# Editing a nanobody against a DUF1801 domain-containing protein

The target, a DUF1801 domain-containing protein from Alphaproteobacteria: MTTTIGVSPPEPVREKFSSYAPALRPVLLRLRDLIFATAAETQGVGPLTETLKWGEPSYLTESSRSGTTLRLAPSKDGEGASLFVNCRTTLVDEWRTRYGDELTFIGTRELRLDPASPFPEEILRQCIGMALTYHLRKSAS

The starting nanobody, numbered sequentially rather than by an antibody scheme: QVQLQESGGGLVQAGGSLRLSCAASGSVFGIIFMGWYRQAPGKQREFVAISFGRTTSAAGSVKGRFTISRDNAKNTVYLQMNSLEPEDTAVYYCNVADLGGEYWGQGTQVTVSA

Computed backbone of the complex, before any changes:
């Protein structure tokens, strides 16, 4: 099994993960697992669509339309494993306000992980959950 | 619409404890997270703690002293504040998100005297 919840990636996505540097691939795959786990644990999110956007693994809430797209890729400098969101959302600001002392946030679209550092699973679940529910949460604001 | 009712604030001496409560009522539909922010006079509102699904986090300035918990059956979140210090003096705001939106309470005053 390639995921904790038993979802196998489409072949193009699997090939993309296989292409990542050995230092980054395990962290990016762990982020993938956490995205699916968080979606399953968070009411209102439902099934995710996994595909490539701009050649990068992307996770969409097409069925529920609950959140914004999450995208996984190496950081621009090739040294980090990163989670990207749409730059027009307020998500990176929301994350930075809560977790700015714990995690590295770049610009308006990127959460960057150092593969040599411990994986901060609980905070990542919260960040991912906020992204996957972004549009639900903003509909009343 | 969702209404948030904070309670449990008040005046306490340094070293003391308070427990804040926030109950969500009305058209509440599928709570996603519940949490607390605070705002001291002349300062920006700052994050205190969040309960998201089965995980929790707290700001570094309150870790070890404040504990967040919630009762899903009552749609209520609690903030247990121990070892209070004068710098904890602020208005504490409840922040809740459900499947229909995100909401803020009107706040409850906590005052910690020396």

None of these binders has been made or tested, and every structure and binding effect is a prediction.

## 1. What does T55S do in CDR2?

T55S makes the nanobody far less likely to bind, by the model. In the parent sequence, T55 rests against the target's E122 and hydrogen-bonds to its Q126. Serine keeps the hydroxyl but lacks the methyl group, which may supply packing and help orient that bond. The candidate has no reliable pose to confirm this, and T55 stays.

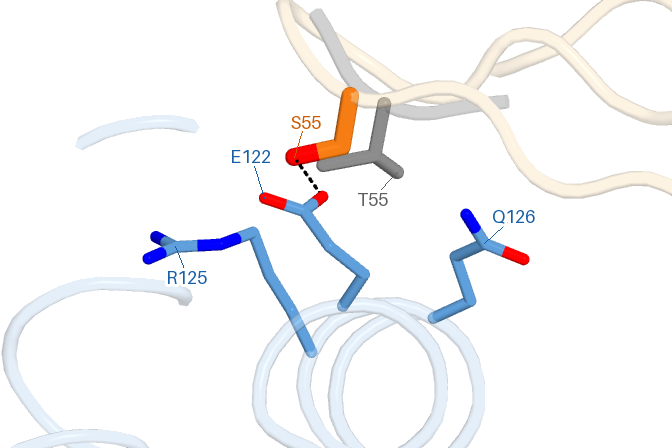
T55S near the target's E122, R125 and Q126, with the old side chain in gray, the new one in orange and target residues in blue. Each close-up shows one of several predicted models, with close polar atoms joined by dashes; the text follows the consensus of the predictions, so the two can differ.

## 2. How does F52Y affect binding?

With F52Y, the model finds binding much less likely. F52, in CDR2, lies on the target's helical residues Q126, G129 and M130, where the glycine leaves room for a ring to come close. Tyrosine's added hydroxyl may be crowded or lack a partner there, though the candidate cannot be placed with confidence. F52 is kept.

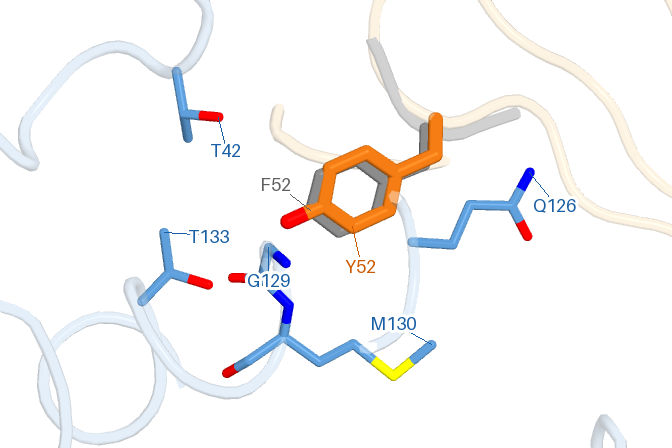
F52Y beside the target's T42, Q126, G129, M130 and T133.

## 3. What happens with D98W in CDR3?

The D98W candidate is predicted to be far less likely to bind and is dropped. The nanobody's D98 only grazes the target's L136, so there is little direct contact to lose, and the candidate's pose is uncertain. Tryptophan's bulk may disturb the shape of CDR3.

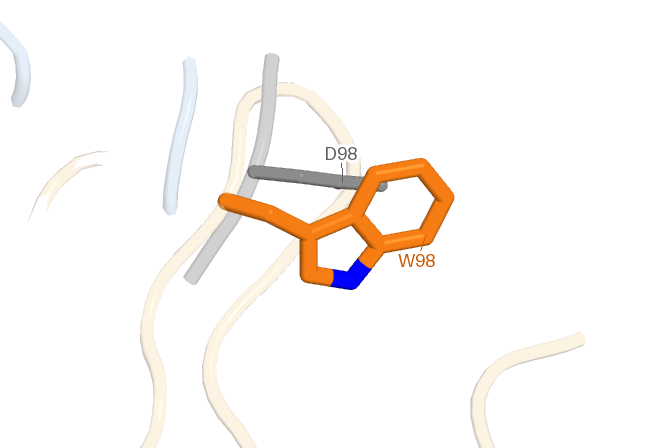
D98W, with no target residue near enough to be drawn.

## 4. What comes of L99V?

L99V sharply lowers the modelled chance of binding, so leucine remains. The nanobody's L99, in CDR3, leans on Q43 in a target loop. Valine still meets Q43 and also touches the target's L136, so the contacts do not explain the drop. Its shorter side chain, branched close to the backbone, may fit less well.

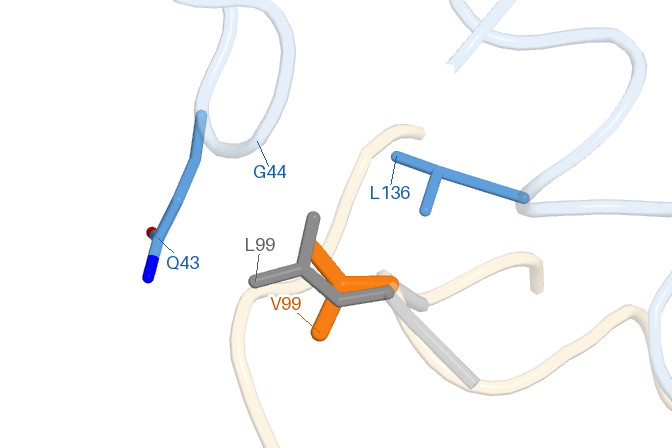
L99V with the target's Q43, G44 and L136.

## 5. What follows from reversing a charge with E102K?

By the model, E102K leaves the nanobody much less likely to bind. Its E102, in CDR3, holds the target's R137 through both a backbone-to-backbone hydrogen bond and a salt bridge. Lysine cannot form that bridge and would probably repel the arginine. No dependable pose emerges, and the glutamate stays.

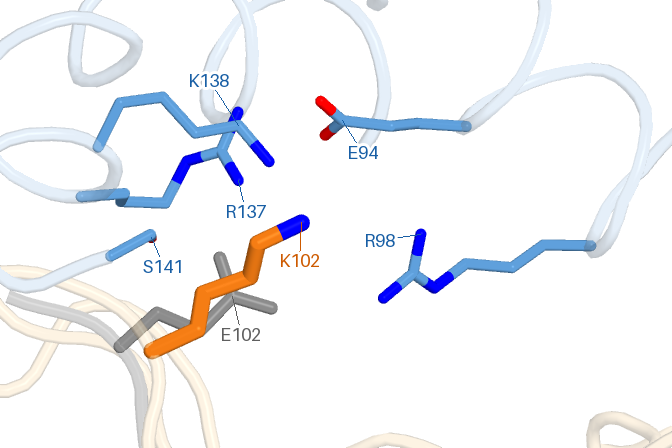
E102K laid onto the parent sequence's pose, near the target's E94, R98, R137, K138 and S141.

## 6. How does G100R fare?

Binding becomes far less likely in the model with G100R, and the edit is set aside. G100, in CDR3, makes a backbone hydrogen bond to the target's S139. The candidate's placement is unresolved, but a long, positive side chain may be awkward beside a helix that already carries the target's R137 and K138.

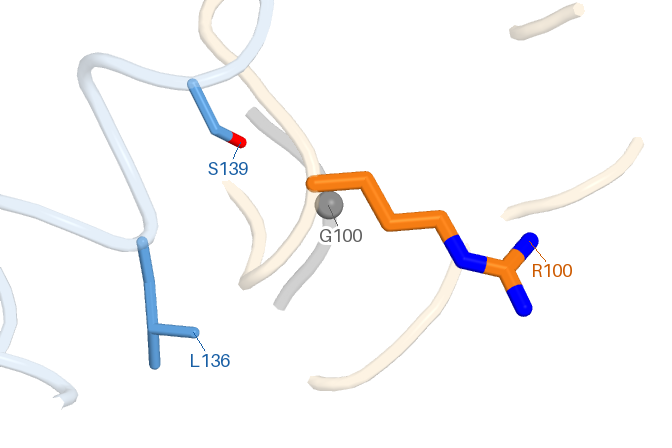
G100R laid onto the parent sequence's pose, beside the target's L136 and S139.

## 7. What does S57Y change in CDR2?

S57Y makes the nanobody more likely to bind, by the model. S57 hydrogen-bonds to the target's Q126, whereas tyrosine gives up that bond and settles against the target's Y99, E102 and I123. The nanobody's I50 also comes to rest on the target's R98. The ring's broad contact with aromatic and aliphatic neighbors probably outweighs the lost bond. This candidate becomes the parent sequence.

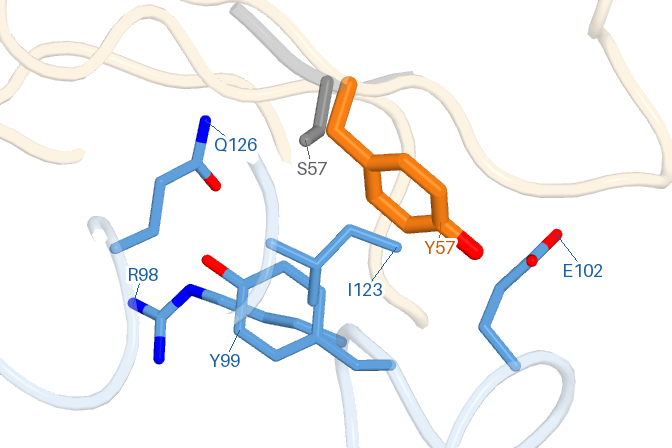
S57Y among the target's R98, Y99, E102, I123 and Q126.

## 8. What about Y57P at the same position?

The Y57P candidate is much less likely to bind in the prediction, so Y57 is retained. Proline cannot match tyrosine's reach toward the target's Y99, E102 and I123, and it has no hydroxyl to bond as serine did. It may also distort the backbone, although there is no trustworthy pose to check.

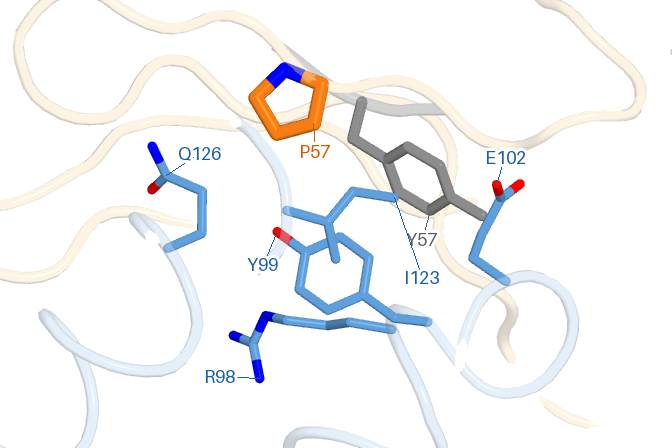
Y57P with the target's R98, Y99, E102, I123 and Q126.

## 9. What is the effect of F52V?

F52V greatly reduces the predicted likelihood of binding and is discarded. Valine is hydrophobic but probably too small to cover the target's Q126, G129 and M130 as F52 does, and the model settles on no clear pose. Together with F52Y, this suggests a site that suits a full ring without a polar tip.

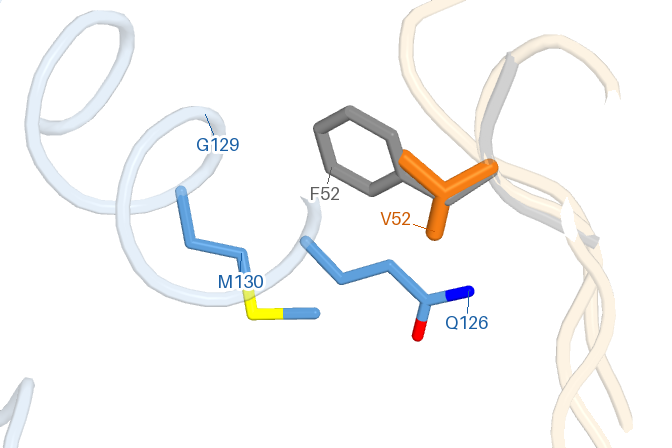
F52V laid onto the parent sequence's pose, facing the target's Q126, G129 and M130.

## 10. How does G100D turn out?

With G100D the nanobody is less likely to bind, by the model, and glycine stays. In the current parent sequence, G100 only brushes the target's L136, S139 and A140. Aspartate makes backbone hydrogen bonds with S139 and A140, so the contacts alone do not account for the decline. A charge or added bulk here may cost more than those bonds return.

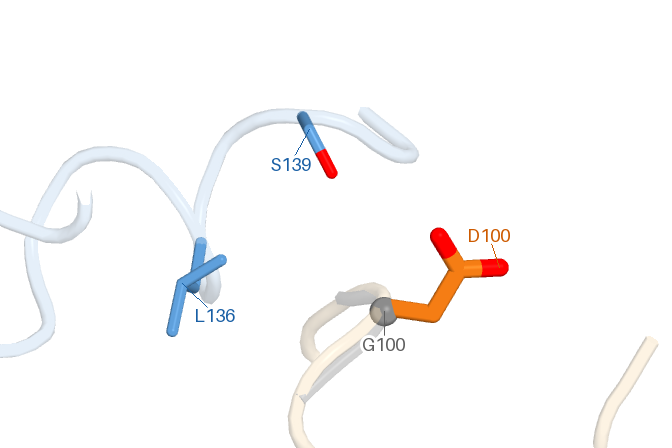
G100D next to the target's L136 and S139.

## 11. What does L99Q do?

The model rates the L99Q candidate far less likely to bind, and L99 is kept. Like valine, glutamine preserves leucine's contact with the target's Q43 and adds one with L136, which again leaves the loss unexplained. Since a smaller residue and a polar one both fall short, leucine's combination of shape and hydrophobicity may be what counts.

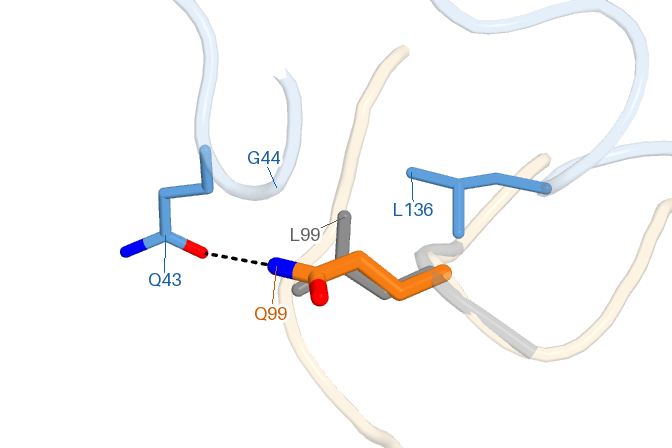
L99Q alongside the target's Q43, G44 and L136.

## 12. Where does G100S leave the nanobody?

G100S leaves it about as likely to bind as before, by the model, and the parent sequence is unchanged. Serine makes a backbone hydrogen bond to the target's S139, where glycine has only glancing contact. Alongside arginine and aspartate, this suggests that the position tolerates a small, neutral residue and gains little from that bond.

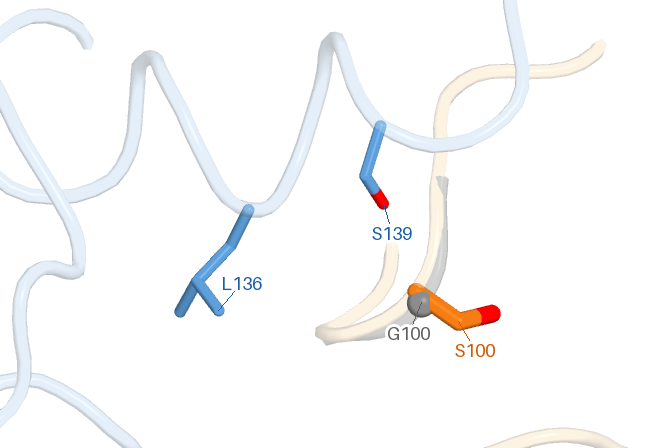
G100S beside the target's L136 and S139.

## 13. What happens in CDR1 with F33L?

F33L makes binding much less likely in the model and is not adopted. The nanobody's F33 lies against the target's R137, and an aromatic ring can offer arginine a flat face and a cation–π attraction. Leucine offers neither, which may explain the result, though the candidate has no convincing pose.

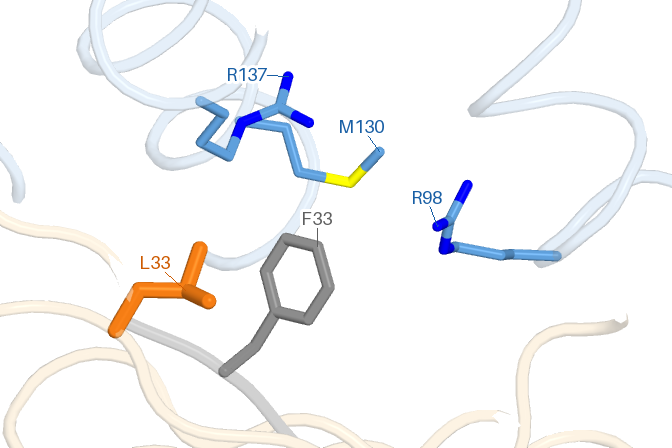
F33L near the target's R98, M130 and R137.

## 14. What comes of D98T?

The D98T candidate is more likely to bind, by the model, and becomes the parent sequence. Threonine, like aspartate, only skims the target's L136 and R137, and the nanobody's I50 loses its contact with the target's R98. These contacts do not explain the gain. Given the result with tryptophan, a compact, uncharged residue may simply support CDR3 better.

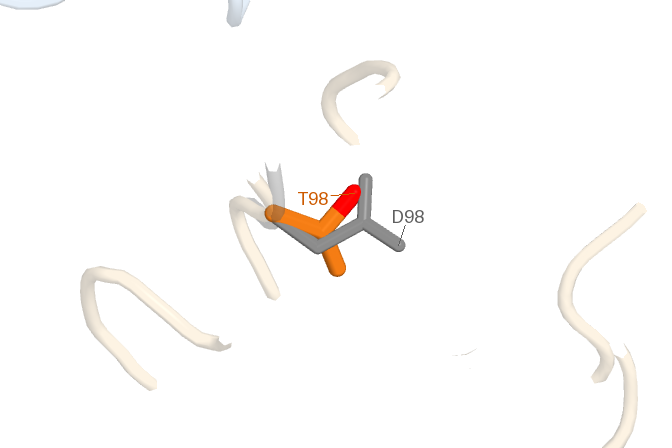
D98T, with no target residue close enough to be shown.

## 15. How does F33Q fare?

With F33Q, the nanobody is predicted to be far less likely to bind, so F33 stays. Its ring now rests on the target's M130 as well as R137. Glutamine is polar and flexible, and the candidate cannot be positioned reliably. As leucine also fares poorly, the aromatic ring itself probably matters.

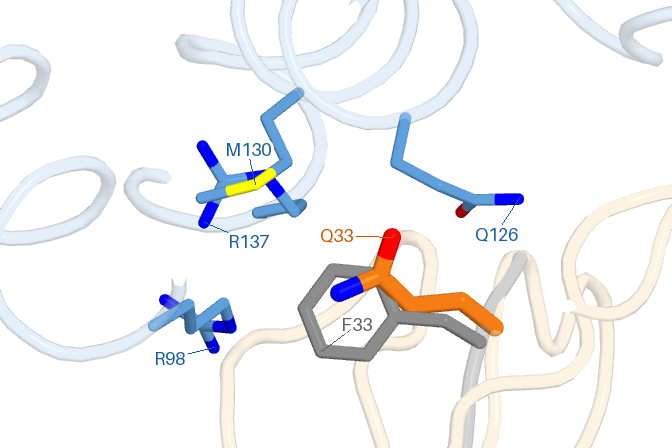
F33Q with the target's R98, Q126, M130 and R137.

## What does this target want from a binder?

The best design carries S57Y and D98T. It has a confidently modelled interface and is predicted to be far more likely to bind than the starting nanobody.

Its sequence is: QVQLQESGGGLVQAGGSLRLSCAASGSVFGIIFMGWYRQAPGKQREFVAISFGRTTYAAGSVKGRFTISRDNAKNTVYLQMNSLEPEDTAVYYCNVATLGGEYWGQGTQVTVSA

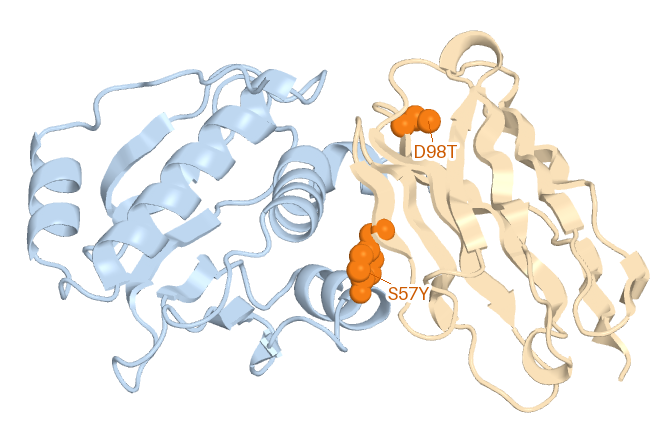
The final complex, with the target in pale blue, the nanobody in pale orange and the side chains that differ from the start as orange spheres.

The predictions favor aromatic side chains against the target's helices. The nanobody's F33 covers M130 and R137, and its F52 covers Q126, G129 and M130. Its Y57 lies against the target's Y99, I123 and E102, hydrogen-bonding to that glutamate in the final design. Nearby, threonine is favored at nanobody position 55, where it meets the target's E122 and Q126.

In CDR3, the predictions favor a negative charge at 102, where glutamate forms salt bridges with the target's R137 and K138 despite lying near its like-charged E94. They also favor leucine at 99 against the target's Q43, compact threonine at 98, and glycine or serine at 100.

Other contacts are present but were not probed by edits. The nanobody's I32 and A97 help surround the target's R137, its framework residues Y37 and F47 meet the target's R98, and its K63 pairs with the target's E102.

By the model, a binder should avoid losing the rings at 33, 52 or 57, adding a hydroxyl at 52, or trimming T55 to serine. In CDR3, it should avoid tryptophan's bulk at 98, valine or glutamine at 99, a charge at 100 and lysine at 102.